Minibinder design against the FeS cluster biogenesis domain-containing protein

The target is a bacterial FeS cluster biogenesis domain-containing protein.

Target sequence: MIQVTPAATREVFRLKSKQKSANALFRVRVQPGGCCGLYYQMTFDQALQPDDVVYKCGEIQVVIDTQSLSQLEGLTLDYSEDLMGGGFRFNNPNAAQTCGCSHSFVARV

Starting binder: GRSYSREEEEQGAAQYLFFLLQLLIQNGDLDKKNVRKFYRKLRRRMKHFSPAGKEAFREELLHRFGEKLSAEEIDEMFRVIQ

The predicted pose of the binder on its target:
């Protein structure tokens, strides 16, 4: 299951309110790349793909593509303020470690 | 709640900035007004990054967005990150 905290839900809805489409779909993907092989991508999409899975996380729905499912299982998406103004936090049990570039992760086997 | 390390704060800020940039590109909103708003958010966060964090951000920016942005846009973002 995927969880989204109340703080992350509020921030995603705030960003969604700035989109032109009221029906924009919040998507989280794991993409190949970075020095360790994988990174997170968040988008607002206009349509579901046939093999998408939709998680109801309280008031928010999160769309996950099939290729990302195993790598995101058990994720908690959080948002918090800090001296830098705020940021999203990916608490992912499938992430074994980050590499030295700090913006990518290695998946657990 | 939880207290975050410098590296965790940099990672969270970078994810937020990359999300905003992704949205600008998807919406075709790379006009001067929206790009300036992004540069302000980028500058505010980058002033708190370590030198190593800034270098990592530049490398990831090129990896994710290098073929989606003009050379002029990349150069301006790099100037803001300095």
């Amino acid at each position: 299951m995927i969880q989204v905290t109340p703080a992350a839900t509020r921030e995603v809805f705030r960003l969604k309110s700035k989109q032109k489409s009221a029906n924009a779909l919040f998507r989280v993907r794991v993409q190949p790349g970075g020095c360790c092989g994988l990174y997170y991508q968040m988008t607002f999409d206009q349509a579901l793909q046939p093999d998408d899975v939709v998680y109801k996380c309280g008031e928010i729905q999160v769309v996950i593509d099939t290729q990302s499912l195993s790598q995101l299982e058990g994720l908690t998406l959080d948002y918090s303020e800090d001296l830098m103004g705020g940021g999203f936090r990916f608490n992912n049990p499938n992430a074994a470690q980050t590499c030295g570039c700090s913006h990518s992760f290695v998946a657990r086997v | 709640g939880r207290s975050y390390s410098r590296e965790e704060e940099e990672q969270g800020a970078a994810q937020y900035l990359f999300f905003l940039l992704q949205l600008l590109i998807q919406n075709g909103d790379l006009d001067k007004k929206n790009v300036r708003k992004f540069y302000r958010k980028l500058r505010r966060r980058m002033k708190h990054f370590s030198p190593a964090g800034k270098e990592a951000f530049r490398e990831e920016l090129l990896h994710r967005f290098g073929e989606k942005l003009s050379a002029e846009e990349i150069d301006e973002m790099f100037r803001v990150i300095q």

All structures and binding effects described here are computational predictions, not measurements.

Round 1 evaluates Leu23Asp/His63Trp/Arg64Asp, which is predicted to bind more weakly than the incumbent, here the starting binder. Asp23 trades a nonpolar contact with target Phe44 for a hydrogen bond to target Gln19. Trp63 and Asp64 lose their predecessors' hydrogen bonds to the target backbone at Gly34 and Tyr40. Any of these changes could be responsible.

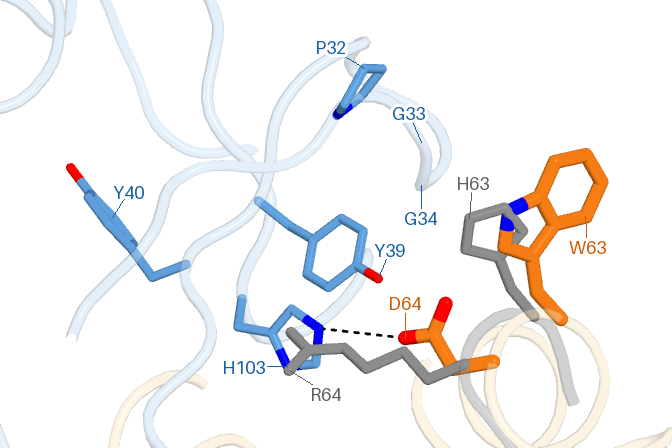
Arg64Asp and His63Trp near target Gly34, Tyr39 and Tyr40, with old side chains gray, new ones orange and target residues blue. Dashes in these pictures mark polar contacts in a single prediction; the description keeps to bonds found in a majority of the models.

With Arg45Met/Phe57Gln/Arg64Leu in round 2, the modelled binder grips the target far worse. Met45 and Leu64 still touch target Met84 and Tyr39, but their nonpolar side chains cannot replace the arginines' hydrogen bonds to the target backbone. Gln57 adds hydrogen bonds to target Cys101, Ser102 and His103, apparently without making up the difference.

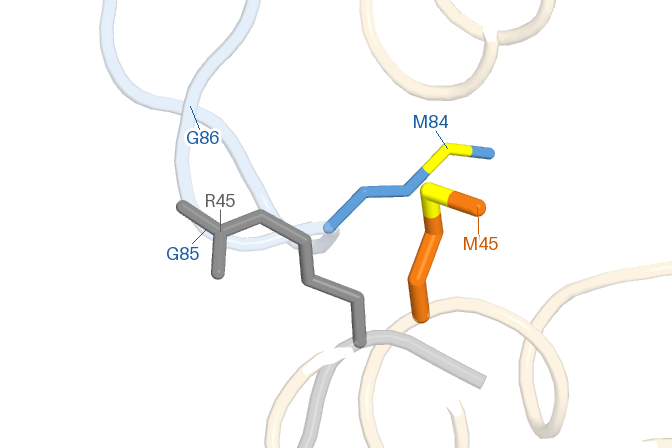
Arg45Met beside target Met84, Gly85 and Gly86.

Round 3 examines Arg6Met, and the predicted result is parity with the incumbent. Both side chains only graze target Met84, so the extra hydrophobicity probably has little to work with. Arg6 stays.

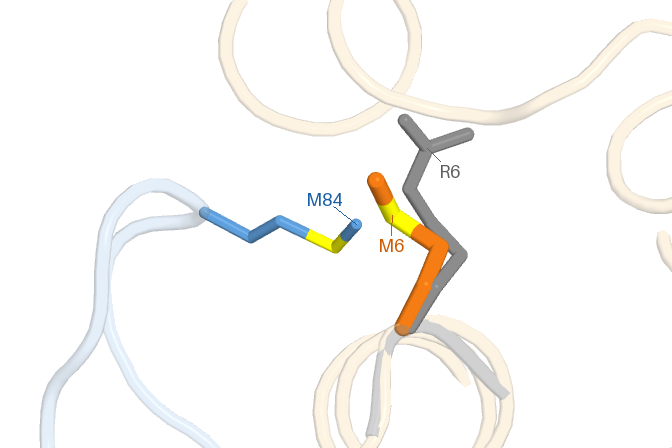
Arg6Met beside target Met84.

Round 4 compares Glu8Thr with the incumbent, and the computed outcome is flat for binding. The backbone hydrogen bond from binder position 8 to target Arg89 fades to a faint contact, which suggests it is dispensable. Glu8 stays.

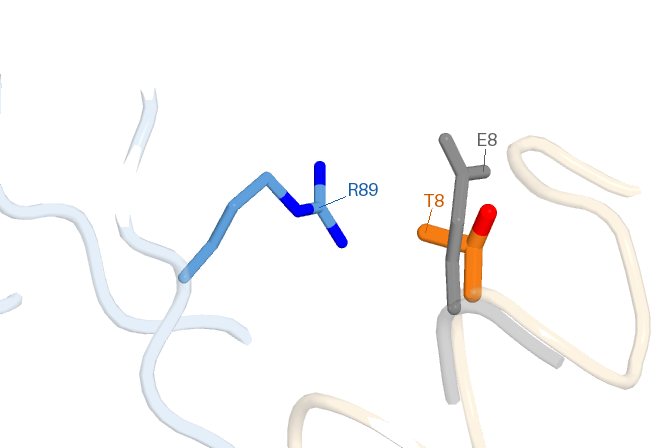
Glu8Thr beside target Arg89.

Relative to the incumbent, Glu9Gln/Glu60Ser/His63Ala in round 5 is predicted to favor complex formation. On the binder's first helix, Gln9 keeps contact with target Asp82 without placing a negative charge beside it. On the third helix, Ser60 adds a hydrogen bond to target His103, while Ala63 gives up the one to target Gly34. Charge relief and the new bond are both plausible causes, and neither is tested alone. This variant becomes the incumbent.

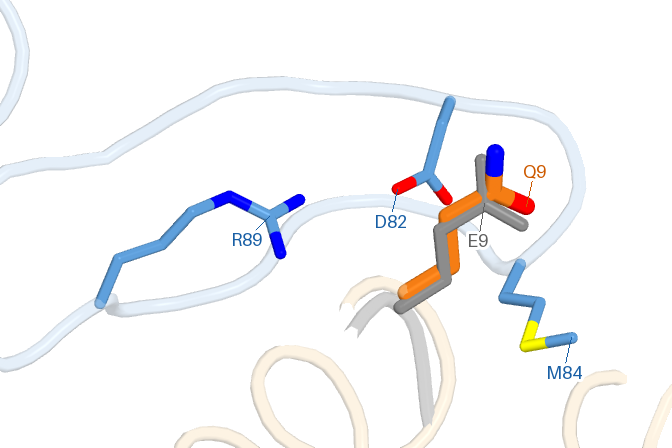
Glu9Gln beside target Asp82, Met84 and Arg89.

Adding Glu10Asn/Phe18Lys/Leu23Arg in round 6 is expected to make binding much weaker. No reliable bound arrangement emerges, so the new contacts are unknown. In the incumbent, Glu10 touches target Met84, Phe18 lies against target His103 and Leu23 against target Phe44. Turning those last two nonpolar contacts into charged ones may be costly.

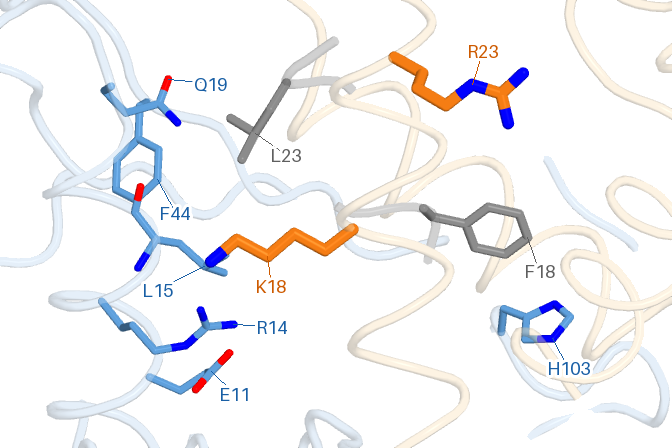
Phe18Lys and Leu23Arg, overlaid on the earlier design's pose, near target Leu15, Phe44 and His103.

Round 7 evaluates Ala13Ser/Gln22Phe/Phe57Asn, which is predicted to bind far more weakly than the incumbent. Again the model cannot place the binder with confidence. Ala13 and Phe57 previously only brush the target, whereas Gln22 hydrogen-bonds to target Gln41 and rests against Thr43. Phenylalanine cannot make that bond, so Gln22Phe is a suspect, though the other mutations could disturb the binder's own helices.

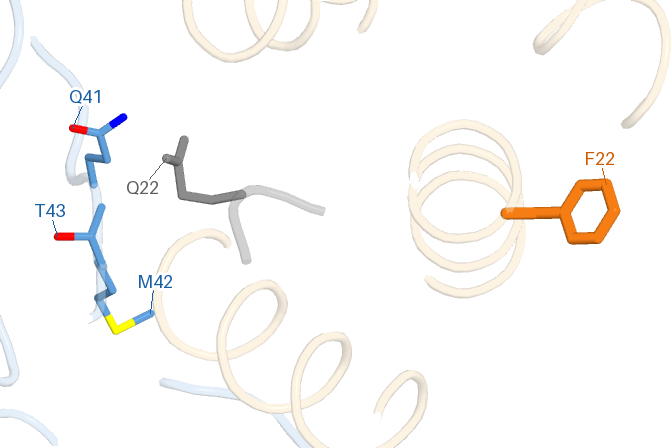
Gln22Phe, overlaid on the earlier design's pose, near target Gln41, Met42 and Thr43.

With Lys68Arg in round 8, the modelled binder grips the target about the same. Either positive side chain hardly reaches target Gln41. A salt bridge appears between binder Asp29 and target Lys20 without evident benefit, and Lys68 stays.

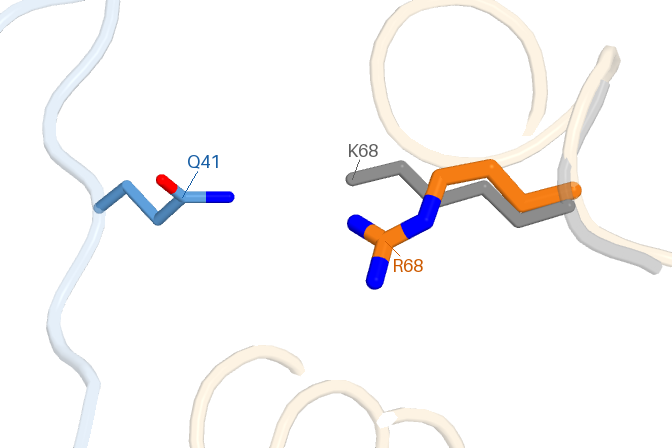
Lys68Arg beside target Gln41.

Round 9 examines Arg6Gln, and the predicted result is a gain over the incumbent. Gln6 has less contact with target Met84 than Arg6 had, so its own contacts do not explain this. Nearby, binder Tyr4 settles against target Ser80, Asp82 and Leu83, suggesting an indirect benefit from a reseated N-terminus. The mutation is carried forward.

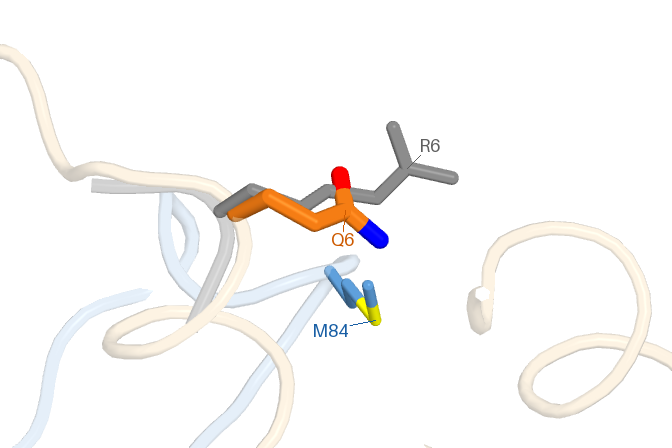
Arg6Gln beside target Met84.

Round 10 compares His48Lys with the incumbent, and the computed outcome is flat for binding. Lysine, on the binder's second helix, leans on target Met84 as histidine does, so either seems able to cover that spot. His48 stays.

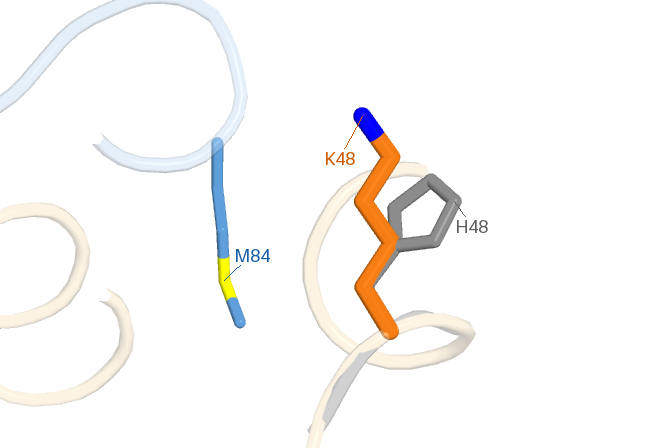
His48Lys beside target Met84.

Relative to the incumbent, Gln22Lys in round 11 is predicted to strongly disfavor complex formation. Lys22 bonds to the backbone of target Met42 in place of the glutamine's contacts with Gln41 and Thr43. The binder shifts, and the backbone hydrogen bond between its Gly12 and target Phe88 is lost. Together with round 7, this suggests that the neutral amide helps hold the first helix in position.

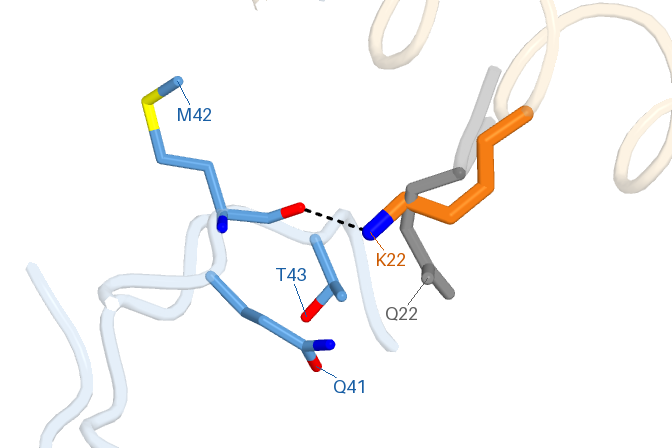
Gln22Lys beside target Gln41, Met42 and Thr43.

Adding Gln6Glu in round 12 is expected to make binding weaker. Glutamate also just skims target Met84, but binder Tyr4 loses the contacts gained in round 9. Among the residues tried at position 6, glutamine appears best at supporting that arrangement, for reasons its direct contacts do not reveal.

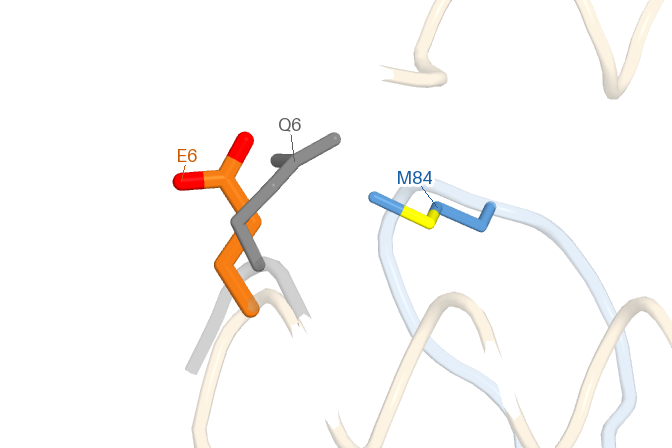
Gln6Glu beside target Met84.

Round 13 evaluates Arg64Lys, which is predicted to bind more weakly than the incumbent. Lysine keeps the charge and the contact with target Tyr39 but loses the hydrogen bonds to the backbone of target Tyr40 and His103. In this setting, arginine's broad guanidinium group seems to offer something that charge alone does not. Binder Tyr4 also loses some contact.

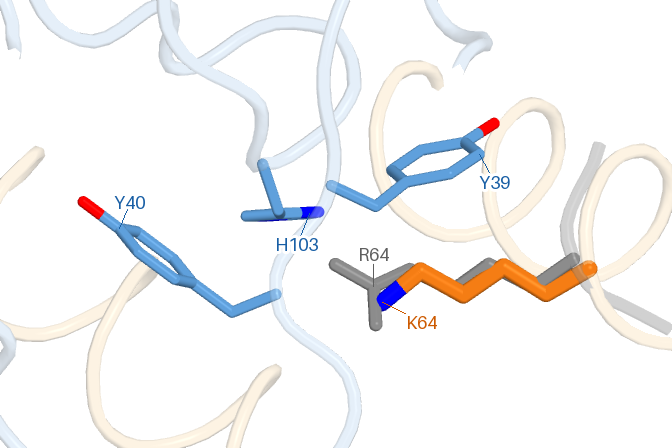
Arg64Lys beside target Tyr39, Tyr40 and His103.

With Tyr16Pro in round 14, the modelled binder grips the target far worse. Tyr16 hydrogen-bonds to target Glu11 and nestles against Tyr79, Gly86 and Phe88, while proline holds no lasting contact. Proline may also distort the first helix, so the loss could reflect both the missing ring and a strained backbone.

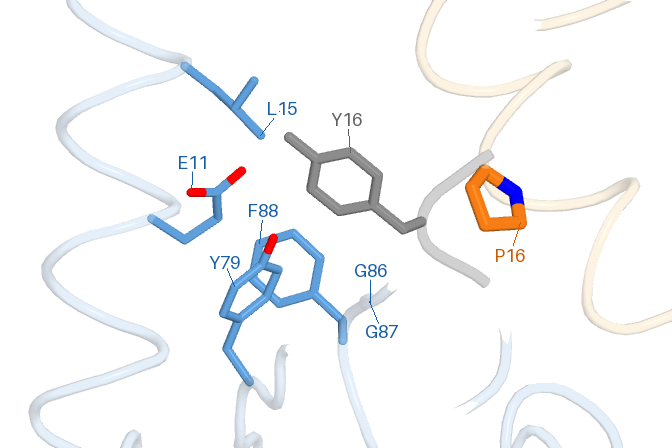
Tyr16Pro among target Glu11, Tyr79, Gly86 and Phe88.

Round 15 examines Asn27Phe, and the predicted result is parity with the incumbent. A hydrogen bond to target Gln19 gives way to ring contacts with Gln19 and Phe44, while binder Arg45 lets go of target Met84. The changes may roughly cancel, and Asn27 stays.

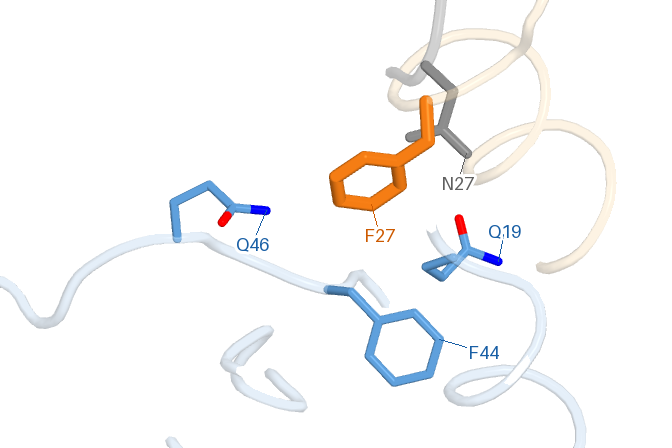
Asn27Phe beside target Gln19, Phe44 and Gln46.

Round 16 compares Gly12Pro/Phe19Tyr/Lys68Arg with the incumbent, and the computed outcome is strongly negative for binding. Pro12, which has no amide hydrogen, loses the backbone bond to target Phe88. Phe19 fills a largely hydrophobic pocket of target Leu15, Phe26, Met42, Thr43, Phe44 and Phe88, whereas the more polar Tyr19 retains only Met42. Arg68 drifts clear of the target. Since Lys68Arg alone is neutral in round 8, the other two mutations are the likelier causes.

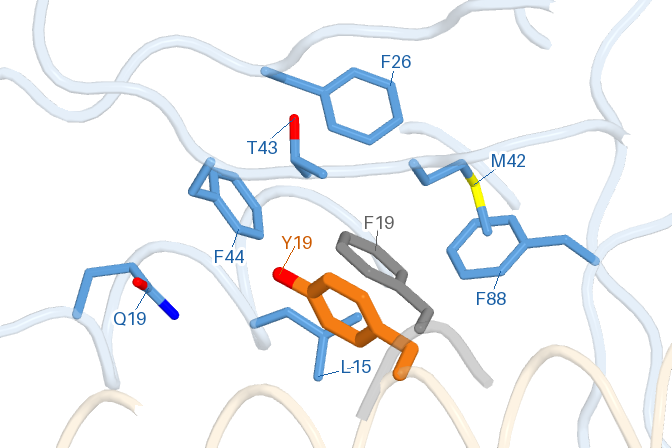
Phe19Tyr among target Leu15, Phe26, Met42, Phe44 and Phe88.

Relative to the incumbent, Phe19Trp in round 17 is predicted to strongly disfavor complex formation. Tryptophan keeps most of the pocket contacts, reaches target Val12 and hydrogen-bonds to the backbone of target Met42, so the contacts alone do not account for the loss. One reading, consistent with the tyrosine variant, is that the pocket suits a ring no larger or more polar than phenylalanine's.

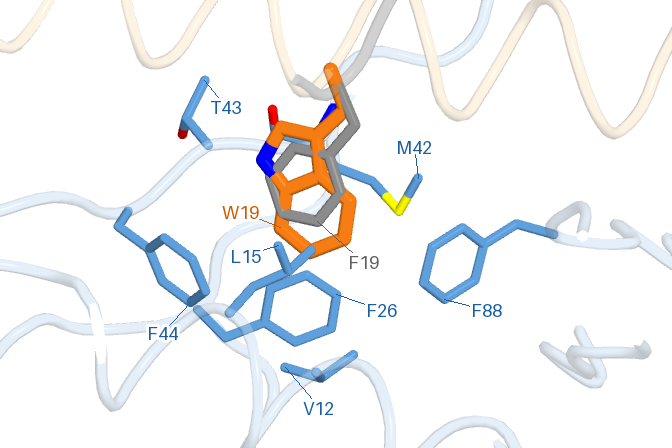
Phe19Trp among target Val12, Leu15, Phe26, Met42, Phe44 and Phe88.

Adding Gln11Glu/Ser60Glu/Arg64Ile in round 18 is expected to make binding no different. Glu11 keeps the contact with target Ser102. Ile64 touches target Tyr39 and His103 without the arginine's hydrogen bonds, while Glu60 gives up the serine's bond to His103 and forms new ones to target Cys35 and Ser104. These may offset the loss, so Arg64 appears replaceable when its neighbors change too. The incumbent stays.

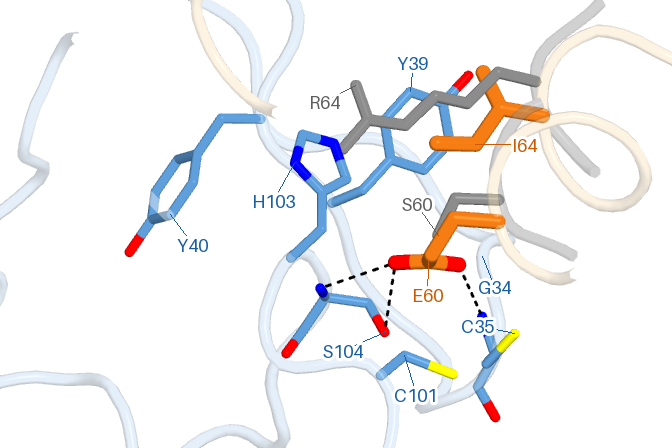
Ser60Glu and Arg64Ile near target Cys35, Tyr39, Tyr40, His103 and Ser104.

The best design overall is the round 9 variant, which carries Arg6Gln/Glu9Gln/Glu60Ser/His63Ala. It is predicted to bind better than the starting binder, with a confidently modelled interface.

Final binder: GRSYSQEEQEQGAAQYLFFLLQLLIQNGDLDKKNVRKFYRKLRRRMKHFSPAGKEAFRESLLARFGEKLSAEEIDEMFRVIQ

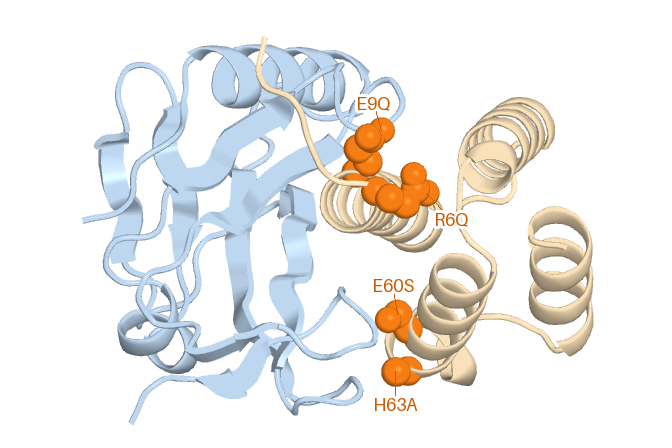
The final complex, with the target pale blue, the binder pale orange and side chains that differ from the start as orange spheres.

The predictions favor a binder anchored by its first helix: Phe19 in the target's hydrophobic pocket, Tyr16 against target Glu11 and Phe88, and the amide of Gln22 at target Gln41. Evidence from combined mutations also supports keeping Gly12 for its backbone bond and nonpolar side chains at binder positions 18 and 23. Around target Asp82 to Met84, the favored binder has neutral glutamines at positions 6 and 9, with Tyr4 lying against the target. Near target Tyr40 and His103, it offers hydrogen bonds from Arg64 and Ser60, though Glu60 with Ile64 fares about as well in the combination tried.

Binder positions 8, 27, 48 and 68 tolerate the substitutions tested. The predictions argue against proline within the first helix, a larger or more polar ring at 19, lysine at 22, glutamate at 6, and removing Arg64's hydrogen bonds without nearby compensation.